The target is SpoIIAA, an anti-anti-sigma regulatory factor from the Chlorobium/Pelodictyon group. Proteins of this family help switch on a sigma factor by binding the anti-sigma factor that holds it back. The binder is a nanobody, numbered here sequentially along the chain shown rather than by an antibody scheme. Every structure and every binding effect in these notes comes from calculation; nothing has been tested at the bench.

Target sequence: MEFSVDTSAGVRVGVAILPERIDAASCAELQAAAAGWLKQTANLVFDCSGLDFIDSSGLGVLVSTLRKTIEQDGDLKLACLGMKASMLMELTKAKRLFSIHPDAVSAIAAFHGGVRQ

Starting nanobody: EVQLVESGGGLVEAGGSLRLSCVASGLTFSEYNIAWFRQVPGQEREFVSHIDRLFGSTYYADSVKGRFTISRDNAKNAMYLQMNELKPDDTAVYYCAANFERRRSSRNPDSWAFWGQGTQVTVSS

In the modelled complex, two loops of the nanobody do most of the work. CDR2 lies against two target helices: binder Leu54 rests on target Leu66, Ile70 and Leu97, binder Phe55 covers Arg67 and Ile70, and binder Asp52 also touches Ile70. Binder Arg53 sits near target Arg96, a pairing of like charges. CDR3 runs along a more polar edge. There, binder Arg102 forms a salt bridge with target Asp73, binder Glu101 forms one with Lys77, and binder Ser105 and Ser106 both hydrogen-bond to Asp73. Further along, binder Arg103 and Asp110 lie against target Gly113 and Gly114, and binder Arg104 rests on Val11. This design is the first incumbent.

## Arg102Leu

The first variant carries Arg102Leu, in CDR3. Predicted binding is reduced, and the starting design remains the incumbent. Arg102 is the busiest residue of the loop: its side chain forms the salt bridge with target Asp73 and a hydrogen bond to the backbone of Gly74, while it also lies against Ile70 and Asp75. Its own backbone hydrogen-bonds to Lys77. The model does not place Leu102 reliably, so its new contacts cannot be read. The likely reason is charge: leucine is greasy and neutral, and cannot form a salt bridge with Asp73.

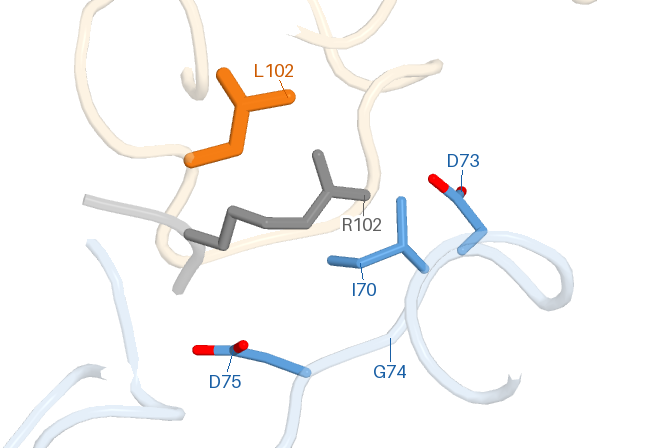
Arg102Leu with target residues Ile70, Asp73, Gly74 and Asp75; the old side chain is gray, the new one orange and the target's residues blue. Here and below, any dashes link polar atoms that lie close in one sampled model; a bond that most other predictions lack is treated as absent in the text.

## Arg53Gln

This variant tests Arg53Gln in CDR2, again on the starting design. Predicted binding is reduced, so the incumbent stays. Arg53 sits close to target Arg96, and two positive charges side by side should repel. Glutamine removes that clash while staying polar, yet the prediction gets worse. The placement of Gln53 is too uncertain to show what replaces the old contact, and the contacts listed for Arg53 do not explain why it is preferred.

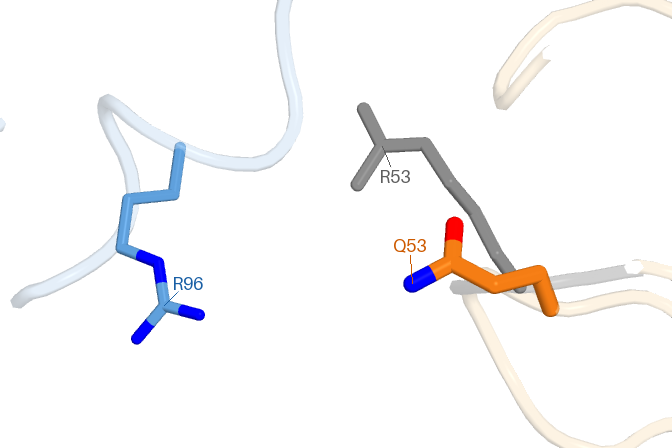
Arg53Gln beside target residue Arg96.

## Arg53Trp

The same position now receives a large aromatic side chain, Arg53Trp. Predicted binding is reduced by a wide margin, and the incumbent is unchanged. Tryptophan also removes the like-charge pairing with target Arg96 and could in principle stack on a neighbour, but the model offers no dependable position for it. Bulk may be part of the problem, since the loss is larger than with glutamine; the contacts alone cannot confirm it.

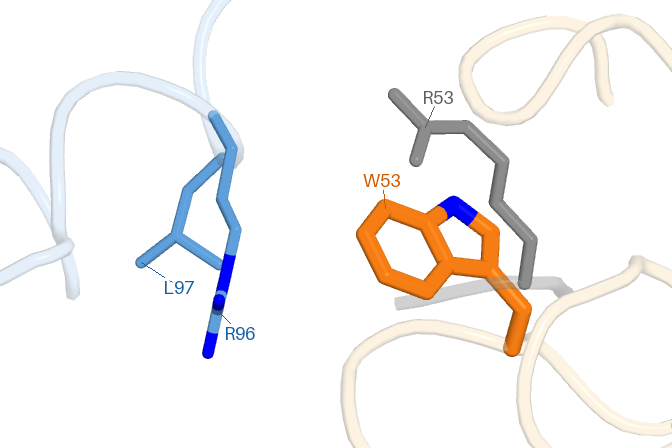
Arg53Trp with target residues Arg96 and Leu97.

## Ser105Arg

Here the mutation is Ser105Arg, in CDR3. Predicted binding is essentially unchanged, and the incumbent is kept. Ser105 hydrogen-bonds to target Asp73; Arg105, despite its opposite charge, only grazes that residue. The whole binder also settles differently. Phe55 picks up target Val63 and Leu66, and binder Tyr59 reaches Glu71, while binder Glu101 loses its salt bridge with Lys77 and its hydrogen bond to Ser99. Gains in one loop and losses in the other may roughly cancel.

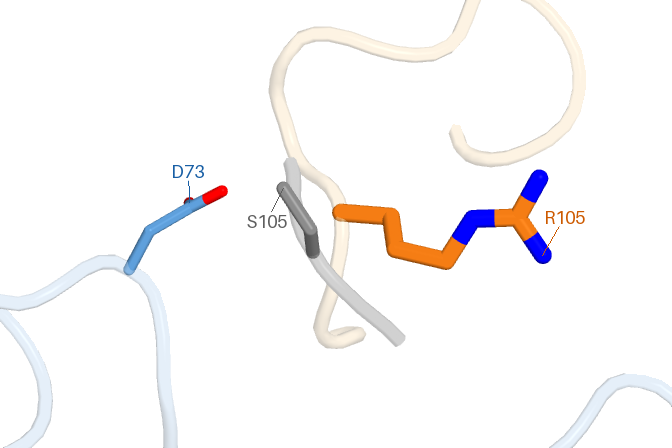
Ser105Arg beside target residue Asp73.

## Ser106Asp

The neighbouring serine is changed next, as Ser106Asp. Predicted binding is reduced, and the starting design is still the incumbent. Ser106 holds target Asp73 twice, through its backbone and through its side chain. The pose of Asp106 is not reliable enough to say whether either bond survives. Charge offers a plausible reason: the mutation puts a second acid next to an acid, and the two should repel.

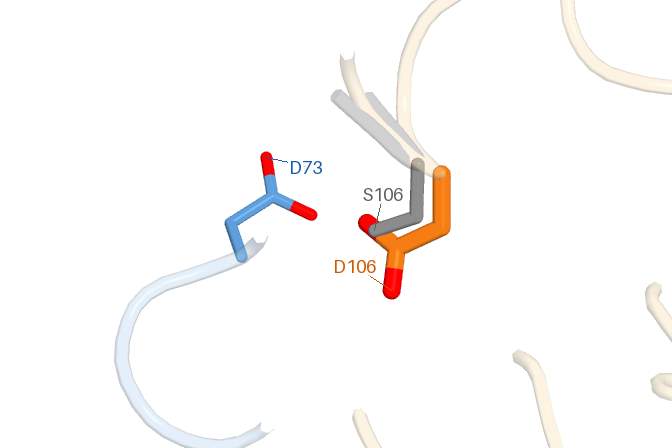
Ser106Asp beside target residue Asp73.

## Glu101Trp

This variant replaces a charged CDR3 residue with an aromatic one, Glu101Trp. Predicted binding is about level with the incumbent, which therefore stays. Glu101 forms a salt bridge with target Lys77 and a hydrogen bond to Ser99, but it also sits near Asp75, a like charge. Trp101 gives all of that up and lies across target Leu97, Phe98 and Ser99 instead. Elsewhere, binder Arg103 loses its contact with Gly113. The result looks like an even trade of polar bonds for greasy, aromatic contact.

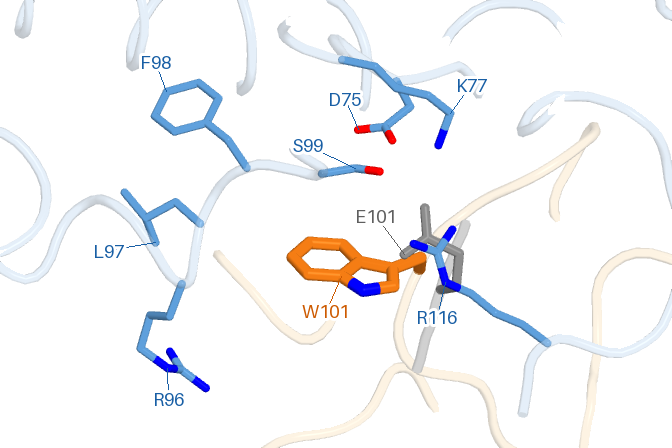
Glu101Trp with target residues Asp75, Lys77, Arg96, Leu97, Phe98, Ser99 and Arg116.

## Arg104Gly

The mutation here is Arg104Gly, further along CDR3. Predicted binding is improved, and the variant becomes the new incumbent. Arg104 lies against target Val11, where a charged side chain finds no partner for its charge. Gly104 has no side chain and makes only a faint contact with Phe111. At the other end of the interface, binder Phe55 now also covers Leu66 and Tyr59 reaches Glu71. A reasonable inference is that little is lost with the arginine, and that the rest of the binder settles slightly better without it.

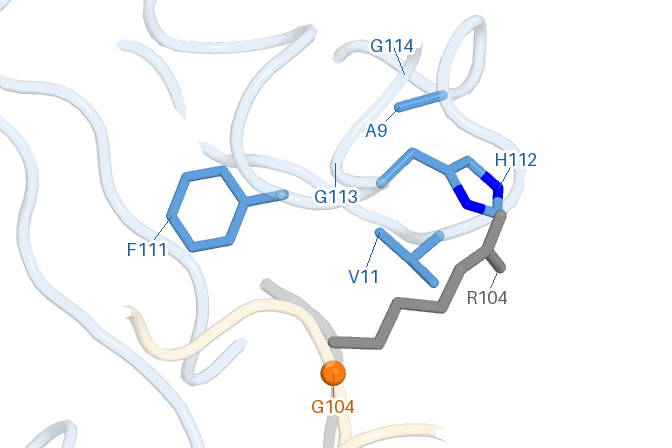
Arg104Gly with target residues Ala9, Val11, Phe111, His112, Gly113 and Gly114.

## Ser106Thr

Working from the Arg104Gly design, this variant makes the small change Ser106Thr. Predicted binding is unchanged to within a small margin, so the incumbent holds. Thr106 keeps both hydrogen bonds to target Asp73, one from its backbone and one from its side chain. Threonine has the same hydroxyl group as serine plus one methyl, and that extra methyl appears to be tolerated without adding anything.

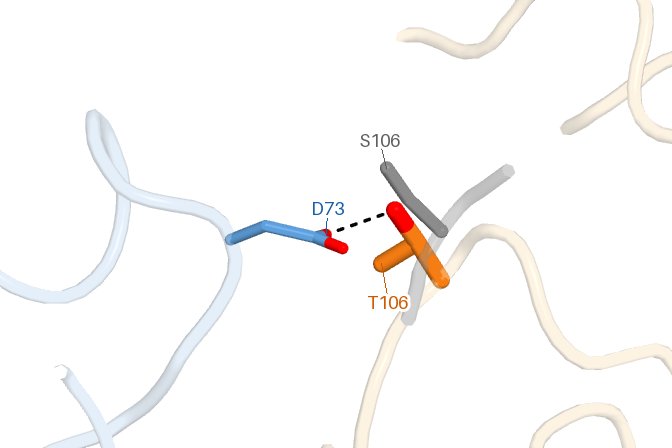
Ser106Thr beside target residue Asp73.

## Phe55Tyr

Phe55Tyr adds a single hydroxyl group to the central aromatic residue of CDR2. Predicted binding is reduced, and the Arg104Gly design remains the incumbent. Phe55 covers target Leu66, Arg67 and Ile70; Tyr55 keeps only Arg67. Binder Arg53 gains a hydrogen bond to the backbone of Leu97, but Tyr59 loses Glu71, Arg102 loses its bond to the backbone of Gly74, and Arg103 loses Gly113. The added polar group probably suits this greasy patch poorly.

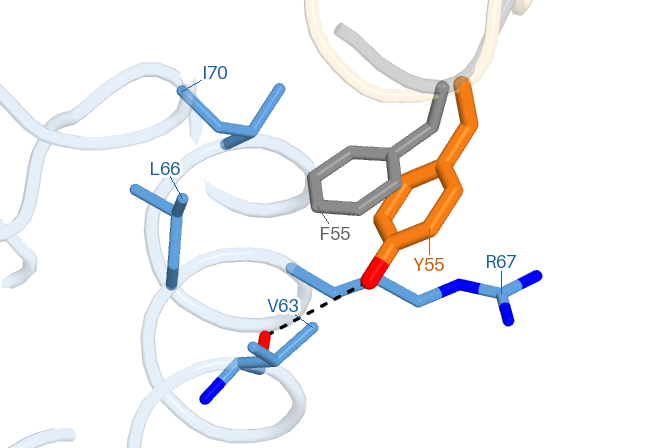
Phe55Tyr with target residues Val63, Leu66, Arg67 and Ile70.

## Ser105Asn

Position 105 is revisited with Ser105Asn. Predicted binding is reduced, and the incumbent does not change. The hydrogen bond from Ser105 to target Asp73 gives way to one between the two backbones, so the asparagine side chain itself has no recorded role. Binder Arg102 gains a salt bridge with Asp75, but Glu101 loses its salt bridge with Lys77 and Leu54 loses Ile70. Asparagine is polar like serine but larger, and that extra size may be what disturbs the loop.

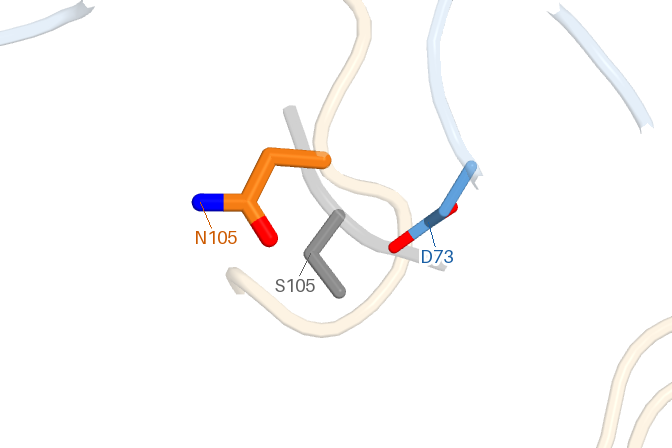
Ser105Asn beside target residue Asp73.

## Arg53Asp

This variant reverses the charge at position 53 with Arg53Asp. Predicted binding is strongly reduced, and the Arg104Gly design stays in place. In the incumbent, Arg53 only brushes target Arg96. An acid there might be expected to attract that arginine, yet the prediction falls far, and the model gives no trustworthy position for Asp53. Opposite charge near Arg96 is evidently not enough to replace Arg53, and the contacts do not show why.

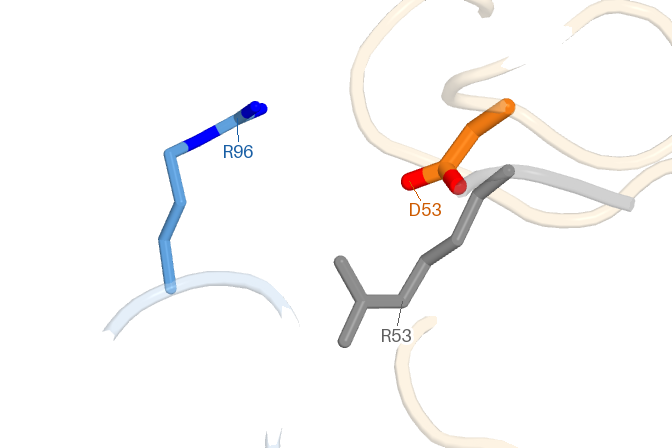
Arg53Asp beside target residue Arg96, with the variant laid onto the earlier design's pose.

## Glu101Trp on the Arg104Gly design

Glu101Trp returns, this time with Gly104 in the background. Predicted binding is improved, and the design carrying Arg104Gly + Glu101Trp becomes the incumbent. The exchange at the site matches the earlier one: the salt bridge with target Lys77 and the hydrogen bond to Ser99 go, and Trp101 lies across Leu97, Phe98 and Ser99. Two details differ. Binder Arg103 does not lose Gly113 this time, and the side chain of Arg53 gains a hydrogen bond to the backbone of Arg96. These may be why the same mutation now helps, though the contacts cannot prove it.

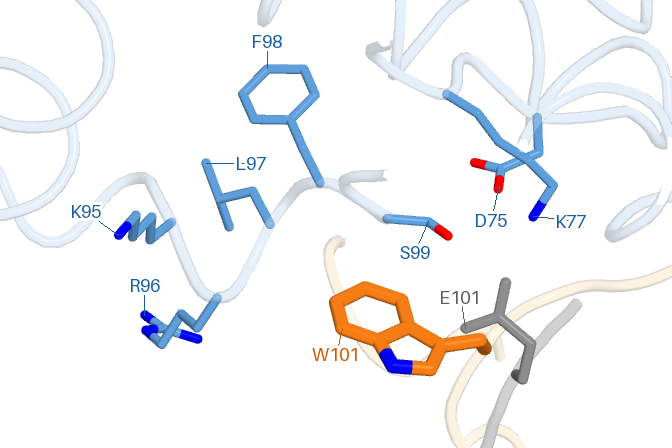
Glu101Trp with target residues Asp75, Lys77, Lys95, Arg96, Leu97, Phe98 and Ser99.

## Phe55Tyr on the Trp101 design

Phe55Tyr is tried again now that Trp101 is present. Predicted binding is greatly reduced, and the incumbent stands. This time the contact list offers no explanation: Phe55 lies on target Arg67 and Ile70, and Tyr55 lies on the same two. The hydroxyl is the only chemical difference, so a cost for placing a polar group in this greasy setting remains the simplest inference.

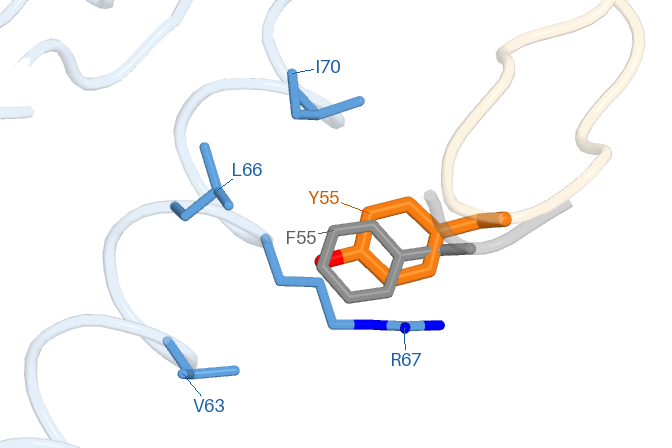
Phe55Tyr with target residues Val63, Leu66, Arg67 and Ile70.

## Leu54Val

Leu54Val trims a greasy CDR2 side chain slightly. Predicted binding is improved, and the new incumbent carries Arg104Gly + Glu101Trp + Leu54Val. Leu54 touches target Leu66 and Leu97; Val54 touches both and Ile70 as well. Next to it, binder Phe55 gains Val63. The shorter, branched side chain seems to fit this greasy pocket more closely, so that a smaller residue ends up with more neighbours.

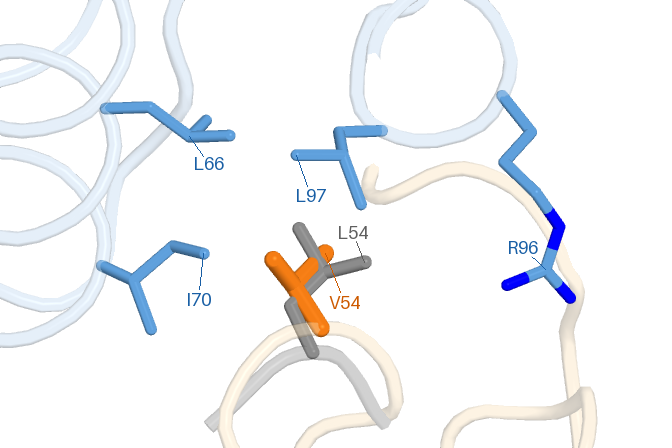
Leu54Val with target residues Leu66, Ile70, Arg96 and Leu97.

## Tyr59Asn

At the edge of CDR2, the mutation is Tyr59Asn. Predicted binding is reduced, and the Val54 design remains the incumbent. Tyr59 makes only light contact with target Ile70 and Glu71, and Asn59 makes no lasting contact with the target at all. Asparagine is smaller and lacks the aromatic ring, so it probably gives up what little cover the tyrosine provides.

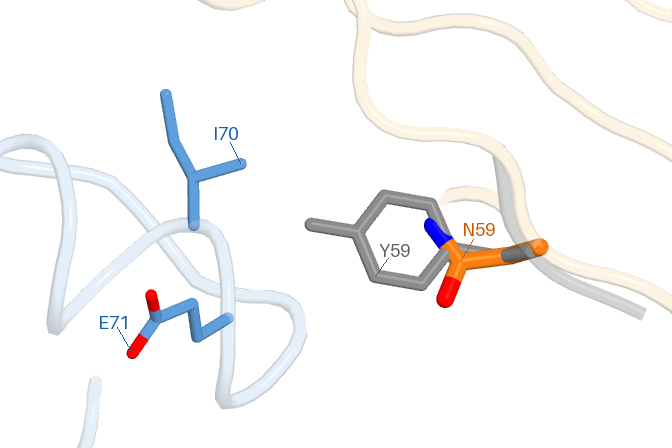
Tyr59Asn with target residues Ile70 and Glu71.

## Phe55Tyr on the Val54 design

The same tyrosine is placed beside Val54. Predicted binding drops sharply, and the incumbent is retained. Phe55 now covers target Val63, Leu66, Arg67 and Ile70. Tyr55 keeps Arg67 and Ile70, and its side chain even hydrogen-bonds to the backbone of Val63. Meanwhile Val54 loses Leu66 and Arg102 loses Ile70. The new hydrogen bond does not appear to repay the greasy contact given up around it.

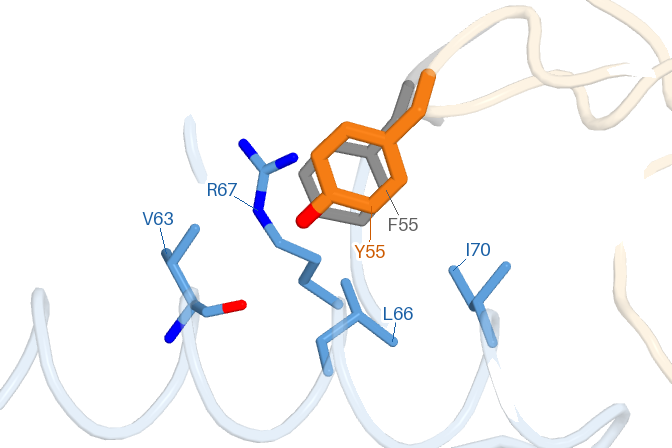
Phe55Tyr with target residues Val63, Leu66, Arg67 and Ile70.

## Glu31Ile

This variant moves to CDR1 with Glu31Ile. Predicted binding is reduced, and the incumbent is kept. Glu31 only skims target Arg96, and Ile31 has no lasting contact with the target. Binder Arg53 also moves out of its close approach to Arg96. Glutamate carries the charge opposite to Arg96 and isoleucine carries none, so a weak but favourable attraction may be what disappears.

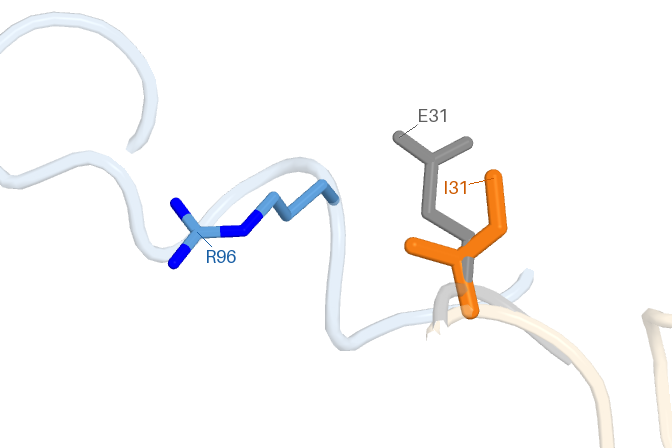
Glu31Ile beside target residue Arg96.

## Phe55Trp

Phe55Trp keeps position 55 greasy and aromatic but makes it larger. Predicted binding is reduced, and the incumbent is not displaced. Trp55 still covers target Leu66, Arg67 and Ile70 but loses Val63. Around it, Val54 loses Leu66 and Arg103 loses Gly113. The larger ring system probably crowds a space that phenylalanine fills well.

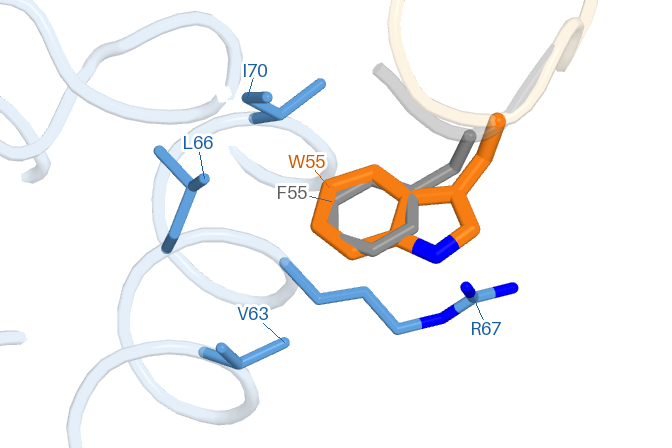
Phe55Trp with target residues Val63, Leu66, Arg67 and Ile70.

## The design that stands

The last incumbent is the overall best: the starting nanobody with Leu54Val + Glu101Trp + Arg104Gly. Its predicted binding is far better than that of the starting design, and its modelled interface is a confident one.

Final nanobody: EVQLVESGGGLVEAGGSLRLSCVASGLTFSEYNIAWFRQVPGQEREFVSHIDRVFGSTYYADSVKGRFTISRDNAKNAMYLQMNELKPDDTAVYYCAANFWRRGSSRNPDSWAFWGQGTQVTVSS

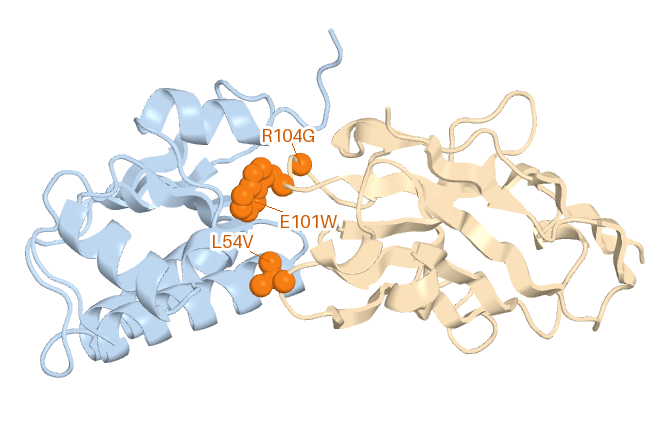
The whole final complex, with the target in pale blue, the binder in pale orange, and the side chains that differ from the start shown as orange spheres.

## What this target wants from a binder

The predictions favor a greasy CDR2 centred on target Leu66, Ile70 and Leu97. Position 55 wants phenylalanine: tyrosine is worse in all three backgrounds tried, and tryptophan is worse in the one where it was tested. Position 54 wants a compact greasy side chain, with valine ahead of leucine. Position 53 wants arginine, although it sits near target Arg96; glutamine, tryptophan and aspartate all lose, for reasons the contacts leave open. Tyr59 and Glu31 touch the target only lightly, yet the single replacement tried at each is worse.

Along CDR3, Arg102 answers the negative charge of target Asp73, and leucine does not replace it. Position 106 wants a small hydroxyl side chain beside Asp73: serine and threonine are about equal, while an added acid is best avoided. Serine also serves well at 105, where arginine is neutral and asparagine worse. Tryptophan at 101 suits the surface of Leu97, Phe98 and Ser99, but its benefit appears only once position 104 is glycine, so it should be judged in context. At 104, near Val11, the predictions favor no side chain over a long charged one; nothing between those extremes was tried.